# Questions at an Acidic Loop: Edits to a Minibinder

An aspartate stands on a loop of the target, with a valine and a proline right after it and a second aspartate shortly before. What should a binder place against a patch where negative charge and greasy surface sit side by side? The target is a DUF2267 domain-containing protein from Streptomyces, and the binder is a small protein of 67 residues.

Target sequence: MEYDAFLAKAAERAGVSLDVAETLTRATFEVLADRISGGEAQDLAEPLPEPLKSWLRTDEEIAKGYGADSFVRRVADRADVPRELAEAGIRAVLATLREAVGDQEFRNATAQLPREYDVLLSKPAGPAGAR

Starting binder sequence: SANRERLERIRRENASYLNEPVRGYAEAFLERNPDDPEEWRRMFKFLEEAIANEQRLQRAARAAGLR

Predicted starting complex, target first:
């Protein structure tokens, strides 16, 4: 999936402009890279084009083990958006990421997340039944 | 609360420029009724940008004959 196509799908799913979708995509990827292991972040990034790949690269920091509420707050702070938009943006971006990398790779990378993350990993409207 | 009144006014005056998801975000925000002024600043910034973008899209659609 090309970068422009990724942003267009994320923007449509969240009901926002391309600029807001880009901000949410970057913030979501950067927080995700910090939350999962560096190996899983690297695996997710492999099939992605730039700049998506760069936003999933983790620094040297150890994966942080916080819950879904903290994940949403961290994205909202990083993107400078309301919490409600951050939550919807996370859902939209992660659904688009799943489509871009495929179900198996996405589940492998998110397998260690606690069940409270399920609300953020839920598919928005669309081919939800075609998993 | 002046912030709540301002948000309700923005919603009322710009109803034709707020799509369904954006209206939902504003409604959920009002229901949560946060105390933090920073949260209100972010919501107002978001709504202003969303309204401006929708105005541009509606103008472009009208010019292209898309209704």
């Amino acid at each position: 999936m090309e970068y422009d196509a990724f942003l267009a799908k994320a923007a449509e799913r969240a009901g926002v402009s391309l600029d807001v979708a880009e901000t949410l995509t970057r913030a979501t990827f950067e927080v995700l890279a910090d939350r999962i292991s560096g190996g899983e972040a690297q695996d997710l990034a492999e099939p992605l084009p730039e700049p998506l790949k760069s936003w999933l690269r983790t620094d040297e920091e150890i994966a942080k083990g916080y819950g879904a509420d903290s994940f949403v707050r961290r994205v909202a702070d990083r993107a400078d958006v309301p919490r409600e938009l951050a939550e919807a943006g996370i859902r939209a971006v992660l659904a688009t990421l799943r489509e871009a990398v495929g179900d198996q790779e996405f589940r492998n990378a998110t397998a260690q997340l606690p069940r409270e993350y399920d609300v953020l990993l839920s598919k928005p409207a669309g081919p939800a039944g075609a998993r | 609360s002046a912030n709540r009144e301002r948000l309700e006014r923005i919603r009322r005056e710009n109803a034709s420029y707020l799509n369904e998801p954006v209206r939902g975000y504003a409604e959920a925000f009002l229901e949560r009724n946060p105390d933090d002024p920073e949260e209100w600043r972010r919501m107002f910034k978001f709504l202003e940008e969303a309204i401006a973008n929708e105005q541009r899209l509606q103008r472009a659609a009208r010019a292209a004959g898309l209704r």

That aspartate is D80, and its neighbours are V81, P82 and D77. Close by on the target are R83, E84 and L85, and a second stretch runs from E12 to S17. All structures and binding effects here come from computer prediction; none was measured. Each mutant is compared with the current lead, which at first is the starting design.

## R42M

Problem: R42 sits on the binder's helix 3. What happens if this long, charged side chain becomes a long, uncharged one?

Solution: R42M is predicted to bind more weakly, so R42 stays. In the lead, R42 forms salt bridges with the target's D77 and D80 and also packs on D80, V81 and P82. M42 keeps the packing but loses both salt bridges, and binder F29 newly touches P82. The lost positive charge probably accounts for the drop.

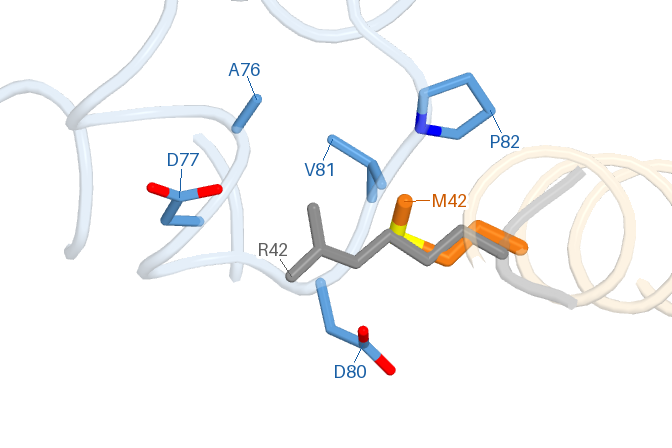
R42M in close-up, with the old side chain gray, the new one orange, and the target's A76, D77, D80, V81 and P82 blue. Here and below, any dashes link polar atoms that lie close in one sampled model; some don't hold up in repeat predictions, and the text doesn't count them.

## N53H

Problem: N53 is also on helix 3. Can a larger, aromatic ring take its place?

Solution: The modelled interaction gets much weaker, and the edit is dropped. N53 only grazes the target's S17, and with H53 the prediction no longer settles on a reliable arrangement. So light a contact does not explain so large a loss.

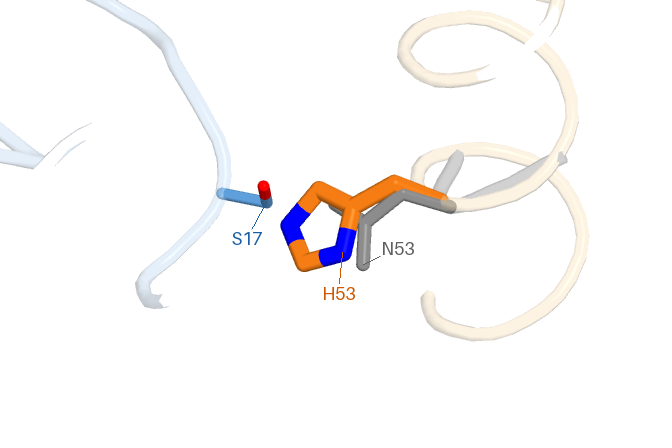
N53H laid onto the earlier design's pose, near the target's S17.

## E5A

Problem: E5 is on helix 1. Does trimming its acidic side chain to a small methyl group matter?

Solution: The predicted effect is close to nil, and E5 stays in the lead. Neither E5 nor A5 holds a steady contact with the target, which probably explains why the edit changes so little.

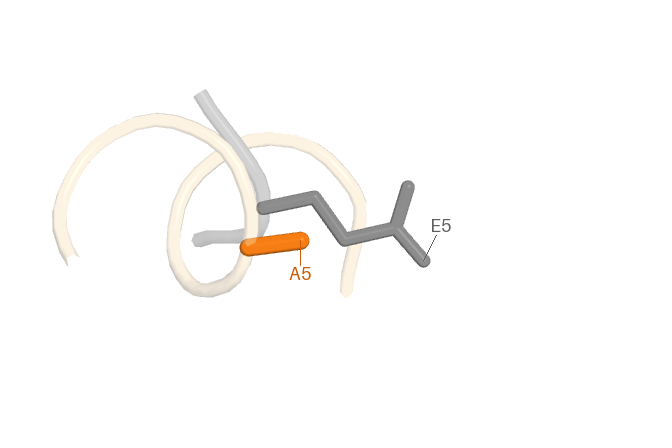
E5A in close-up, where no target residue is close enough to be drawn.

## R41K

Problem: R41 is on helix 3, beside R42. Is lysine, which is also positive, an adequate substitute?

Solution: The predicted effect is strongly negative, and R41 is kept. R41 makes a salt bridge with the target's D80, while the K41 mutant has no trustworthy modelled pose. Since lysine keeps the positive charge, loss of charge cannot be the reason, and the contacts offer no other.

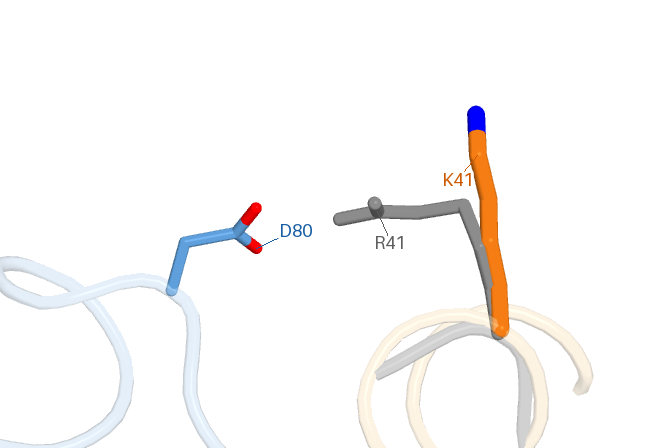
R41K laid onto the earlier design's pose, with the target's D80.

## R32F

Problem: R32 is on helix 2. Would a flat aromatic ring do better than a charged chain?

Solution: This mutant is predicted to bind far more weakly, so R32 remains. R32 packs on the target's R83 and pairs in a salt bridge with E84; F32 merely brushes E84. Around it, binder N19 loses its side-chain H-bond to the backbone of G15, and F29 shifts from E84 to P82. E39 does gain an H-bond to the backbone of R83, but that does not make up the loss. An uncharged ring probably cannot replace the attraction to E84.

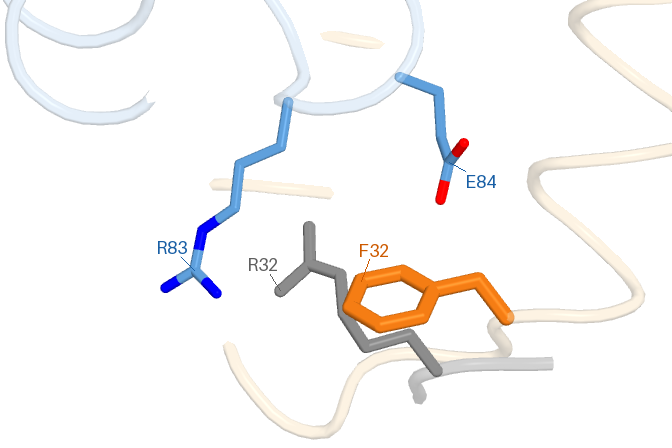
R32F in close-up, with the target's R83 and E84.

## K45G

Problem: K45 is on helix 3. What if its whole side chain is removed?

Solution: The modelled interaction becomes much weaker, and K45 stays. It forms a salt bridge with the target's D80, whereas the G45 mutant gives no dependable pose. Glycine has no side chain to carry a charge, which is a likely part of the loss.

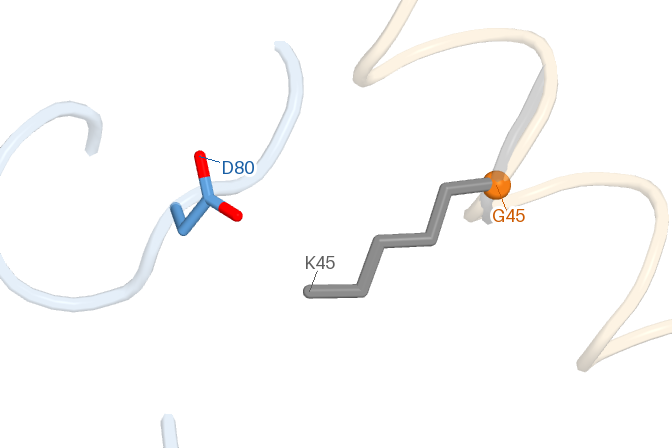
K45G laid onto the earlier design's pose, with the target's D80.

## F29Y

Problem: F29 is on helix 2. Does adding one hydroxyl group to its ring help?

Solution: F29Y is predicted to bind more weakly, and the current lead is unchanged. F29 packs on the target's E84, and Y29 packs on both E84 and P82. Binder A28 also gains contact with E84, while R32 loses its packing on R83. More contacts do not bring a better prediction here; the added polarity may suit this spot poorly.

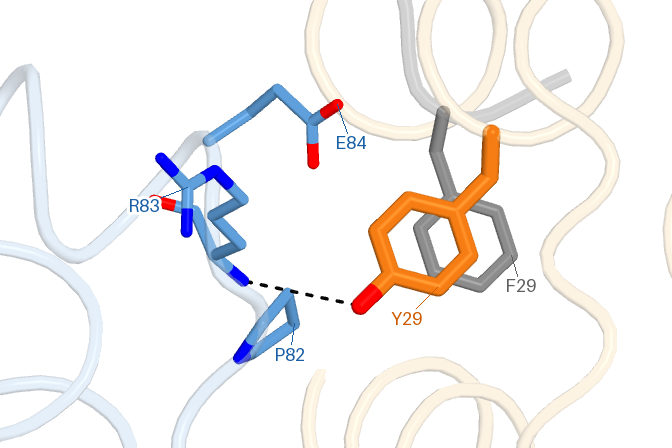
F29Y in close-up, with the target's P82, R83 and E84.

## E39T

Problem: E39 is on helix 3. Can a smaller, neutral side chain stand in for this acid?

Solution: The predicted effect is heavily negative, so E39 is retained. In this lead E39 just reaches the target's R83, and with T39 no arrangement is predicted with confidence. Losing a negative charge near a positive residue may contribute, though so slight a contact hardly explains the size of the drop.

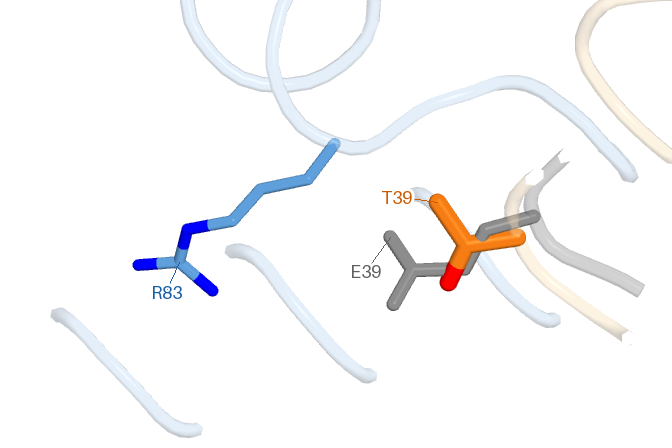
E39T in close-up, with the target's R83.

## R42N

Problem: Back at position 42, what does a short, polar, neutral side chain do?

Solution: R42N is predicted to bind much more weakly, and R42 stays again. The salt bridges with the target's D77 and D80 and the packing on D80, V81 and P82 have no reliable counterpart in the mutant's model. N42 lacks the charge, as M42 did, and is also shorter, which may be why it fares worse.

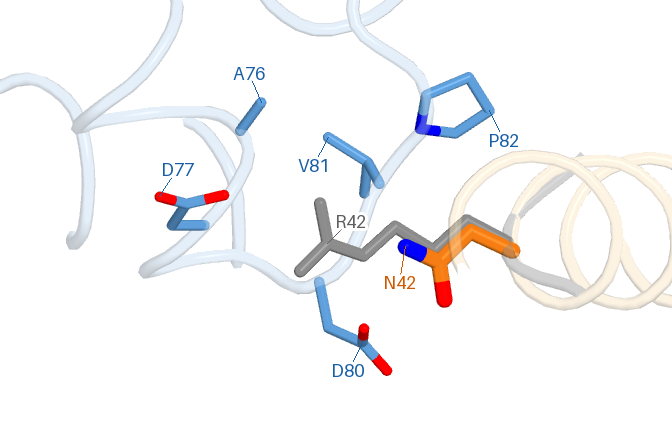
R42N laid onto the earlier design's pose, with the target's A76, D77, D80, V81 and P82.

## N53L

Problem: Position 53 again: how does a greasy side chain fare there?

Solution: The modelled interaction weakens sharply, and N53 is kept. N53 makes only a glancing contact with the target's S17, and the L53 mutant has no confidently predicted pose. Leucine cannot offer a polar partner to serine, but that alone seems too small a reason.

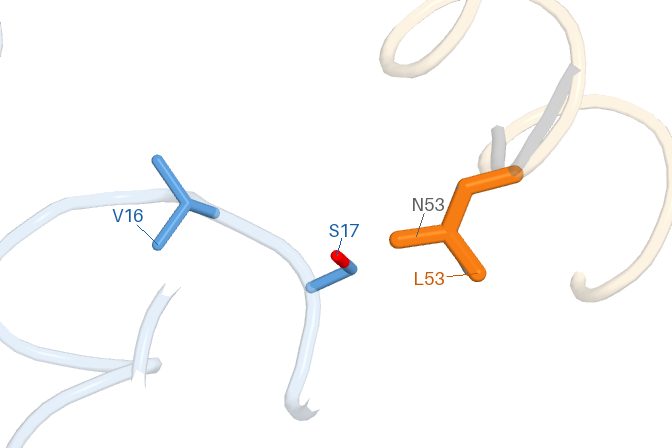
N53L laid onto the earlier design's pose, with the target's V16 and S17.

## R41N

Problem: At position 41, can a short, neutral, polar residue serve?

Solution: The mutant is predicted to bind far more weakly, leaving R41 in place. The salt bridge between R41 and the target's D80 is not replaced, and the model finds no pose it can stand behind. Asparagine has no charge to offer D80, a probable handicap.

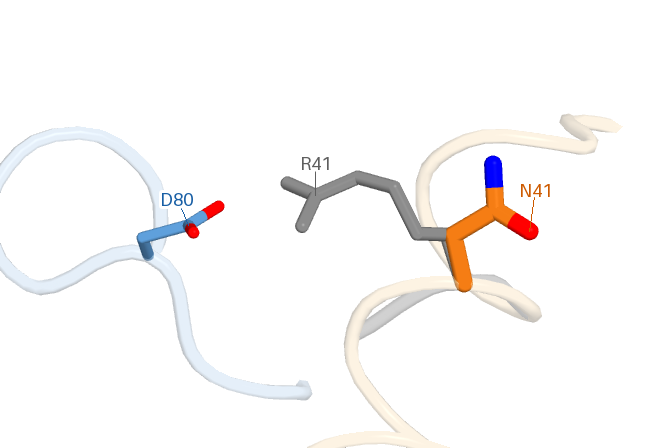
R41N laid onto the earlier design's pose, with the target's D80.

## A15P

Problem: A15 lies in a loop of the binder. What does the stiffest of the residues do there?

Solution: A15P is predicted to bind more tightly, and it becomes the current lead. Neither A15 nor P15 steadily touches the target. Elsewhere, binder F29 gains packing on P82 and Y25 loses its packing on E84. This mixed exchange does not clearly explain the gain; proline may help by limiting the loop's flexibility.

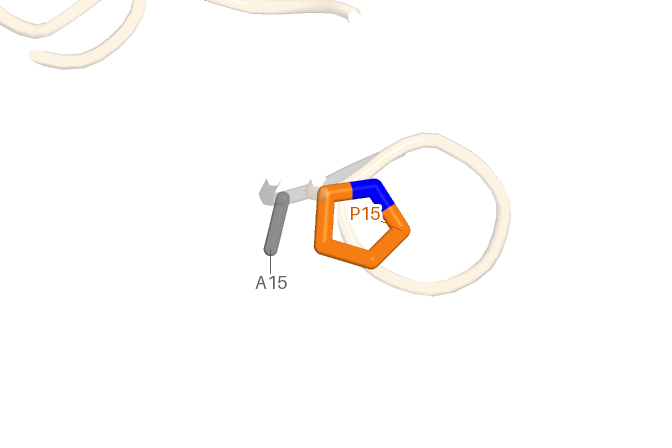
A15P in close-up, where no target residue is close enough to be drawn.

## N53H, on the P15 Lead

Problem: The lead now carries P15. Does N53H give the same answer in this new setting?

Solution: This time the predicted effect is roughly neutral, and N53 stays. N53 grazes the target's S17, while H53 packs on it more fully. The added contact brings no predicted benefit, and the contacts do not show why the same edit did so badly before.

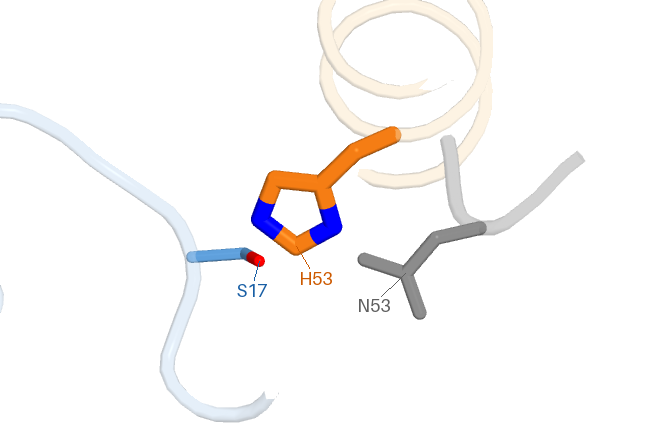
N53H in close-up on the lead carrying P15, with the target's S17.

## R41L

Problem: What if position 41 takes a greasy side chain?

Solution: The modelled interaction gets weaker, so R41 is kept. R41 has its salt bridge with the target's D80, and L41 has no steady contact at all. An uncharged side chain has nothing to attract the aspartate, which fits the loss.

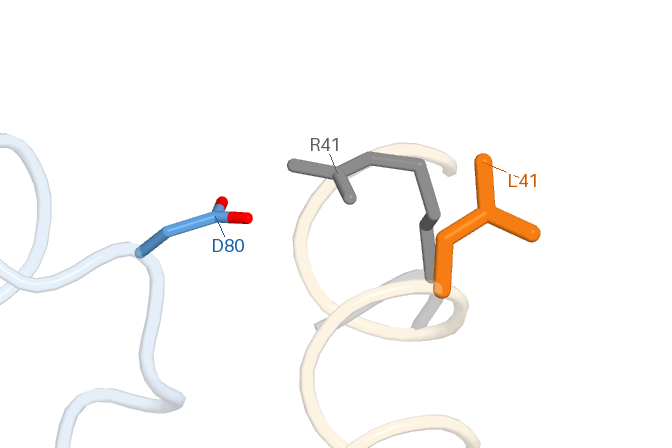
R41L in close-up, with the target's D80.

## P21L

Problem: P21 is on helix 2. What does a larger, more flexible greasy side chain do in its place?

Solution: P21L is predicted to bind more tightly, and the current lead now carries both P15 and L21. Both P21 and L21 pack on the target's G15, so the contacts alone do not account for the gain. Leucine's larger nonpolar surface may be what helps.

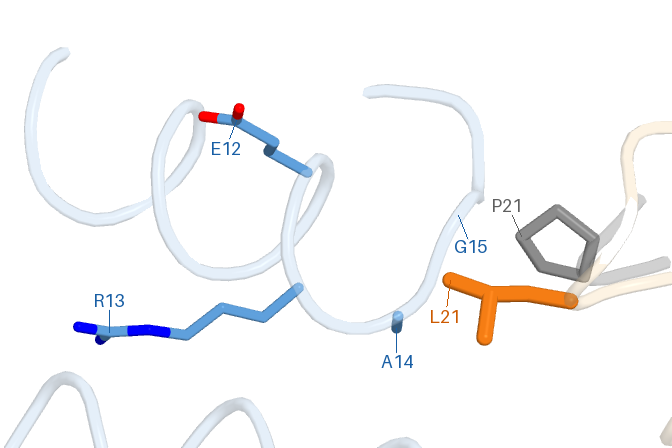
P21L in close-up, with the target's E12, R13, A14 and G15.

## F46I

Problem: F46 is on helix 3. Is a smaller, branched greasy side chain enough there?

Solution: The predicted effect is strongly negative, and F46 stays. F46 packs on the target's V16 and L85, but the I46 mutant yields no pose worth trusting. Isoleucine is still nonpolar, so the loss of ring size is the likelier problem.

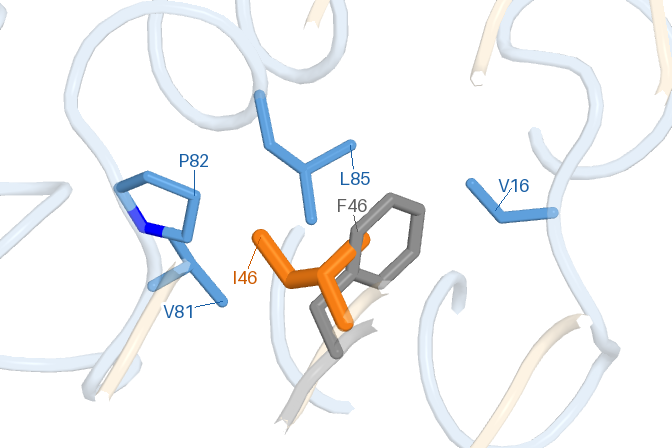
F46I laid onto the earlier design's pose, with the target's V16, V81, P82 and L85.

## R32I

Problem: Position 32 has already been tried with a ring. How about a branched, greasy chain?

Solution: R32I is predicted to bind much more weakly, and R32 remains. I32 still packs on the target's E84, but the salt bridge with E84 and the packing on R83 are gone, and F29 loses its packing on E84. Touching E84 without a positive charge is apparently not enough.

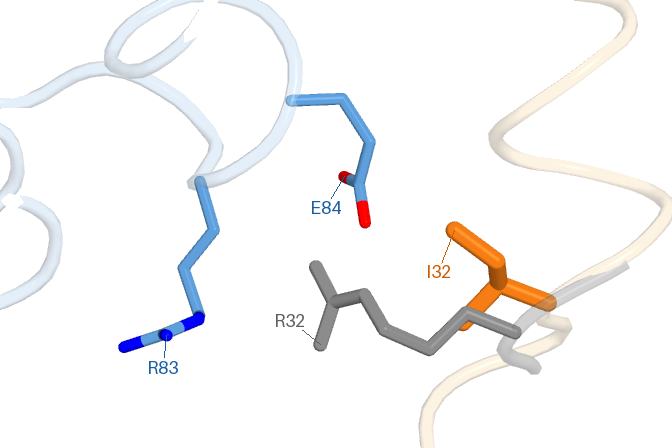
R32I in close-up, with the target's R83 and E84.

## R32Y

Problem: Does a ring that carries a polar group do any better at position 32?

Solution: The modelled interaction is again far weaker, and R32 is kept. Y32 only skims the target's R83 and E84. Binder N19 also loses its H-bond to the backbone of G15, and F29 its packing on E84. As with F32 and I32, the missing positive charge is the plainest explanation.

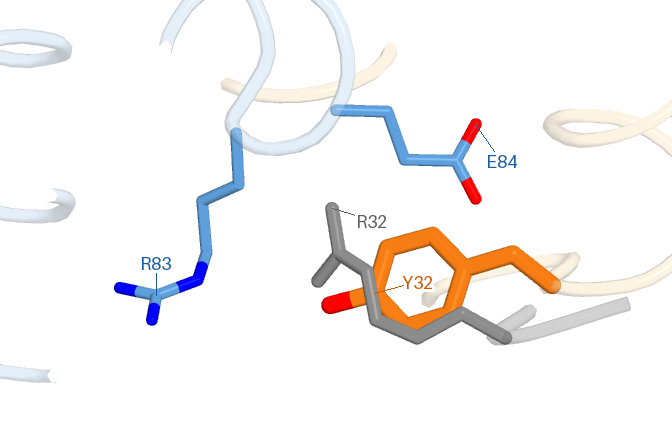
R32Y in close-up, with the target's R83 and E84.

## E39D

Problem: E39 could keep its charge but lose some length. Is a shorter acid good enough?

Solution: The predicted effect is about even, and E39 stays. In this lead the side chain of E39 makes an H-bond to the backbone of the target's R83, and D39 has no steady contact. Meanwhile L21 gains packing on A14 and F46 on P82, which may offset that loss.

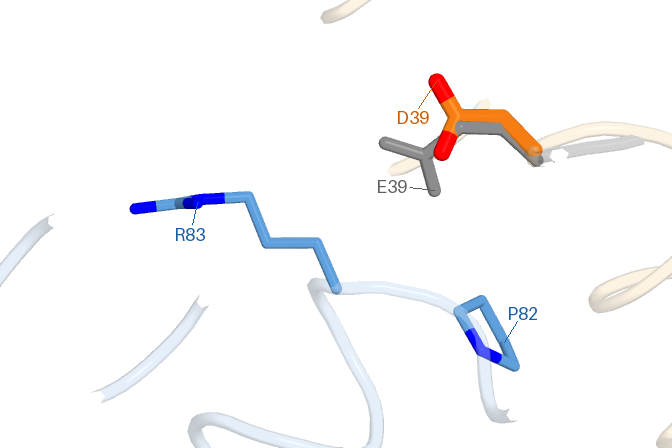
E39D in close-up, with the target's P82 and R83.

## The Final Design

The best design is the start plus A15P and P21L, and it is predicted to bind far more tightly than the start. Its modelled interface is confident, though whether it binds in reality is unknown.

Final binder sequence: SANRERLERIRRENPSYLNELVRGYAEAFLERNPDDPEEWRRMFKFLEEAIANEQRLQRAARAAGLR

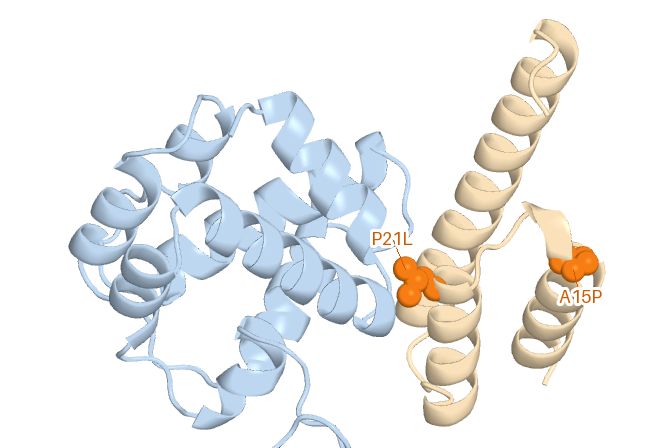
The whole final complex, with the target pale blue, the binder pale orange, and the side chains that differ from the start shown as orange spheres.

## What This Target Wants From a Binder

The predictions favor positive charge facing the target's acids. R41, R42 and K45 all meet D80, R42 also reaches D77, and R32 pairs with E84. Every neutral replacement tried at these four positions is predicted to weaken binding. At 42, a long side chain that keeps the packing loses less than a short one. At 41, even lysine does badly, so arginine is the safer choice there, for reasons the contacts do not reveal.

Between the charges, the predictions favor nonpolar bulk. F46 against V16 and L85 is best left as a full aromatic ring, and F29 near P82 and E84 does better without a hydroxyl. Leucine at 21, beside G15, is favored over proline.

Position 39, by R83, seems to want an acid: aspartate holds level where threonine fails, though the two were tried on different leads. Position 53 is uncertain, since histidine fails on one lead and is neutral on another. Position 5 looks tolerant, on the evidence of one edit. Proline at 15 shows that a residue with no steady target contact can still matter to the prediction.

What to avoid, then, is giving up positive charge opposite D77, D80 and E84, shrinking the ring at 46, or assuming that more contacts mean a better prediction. Y25, N19 and M43 also touch the target in the final model, but none of them was varied, so their importance remains an open question.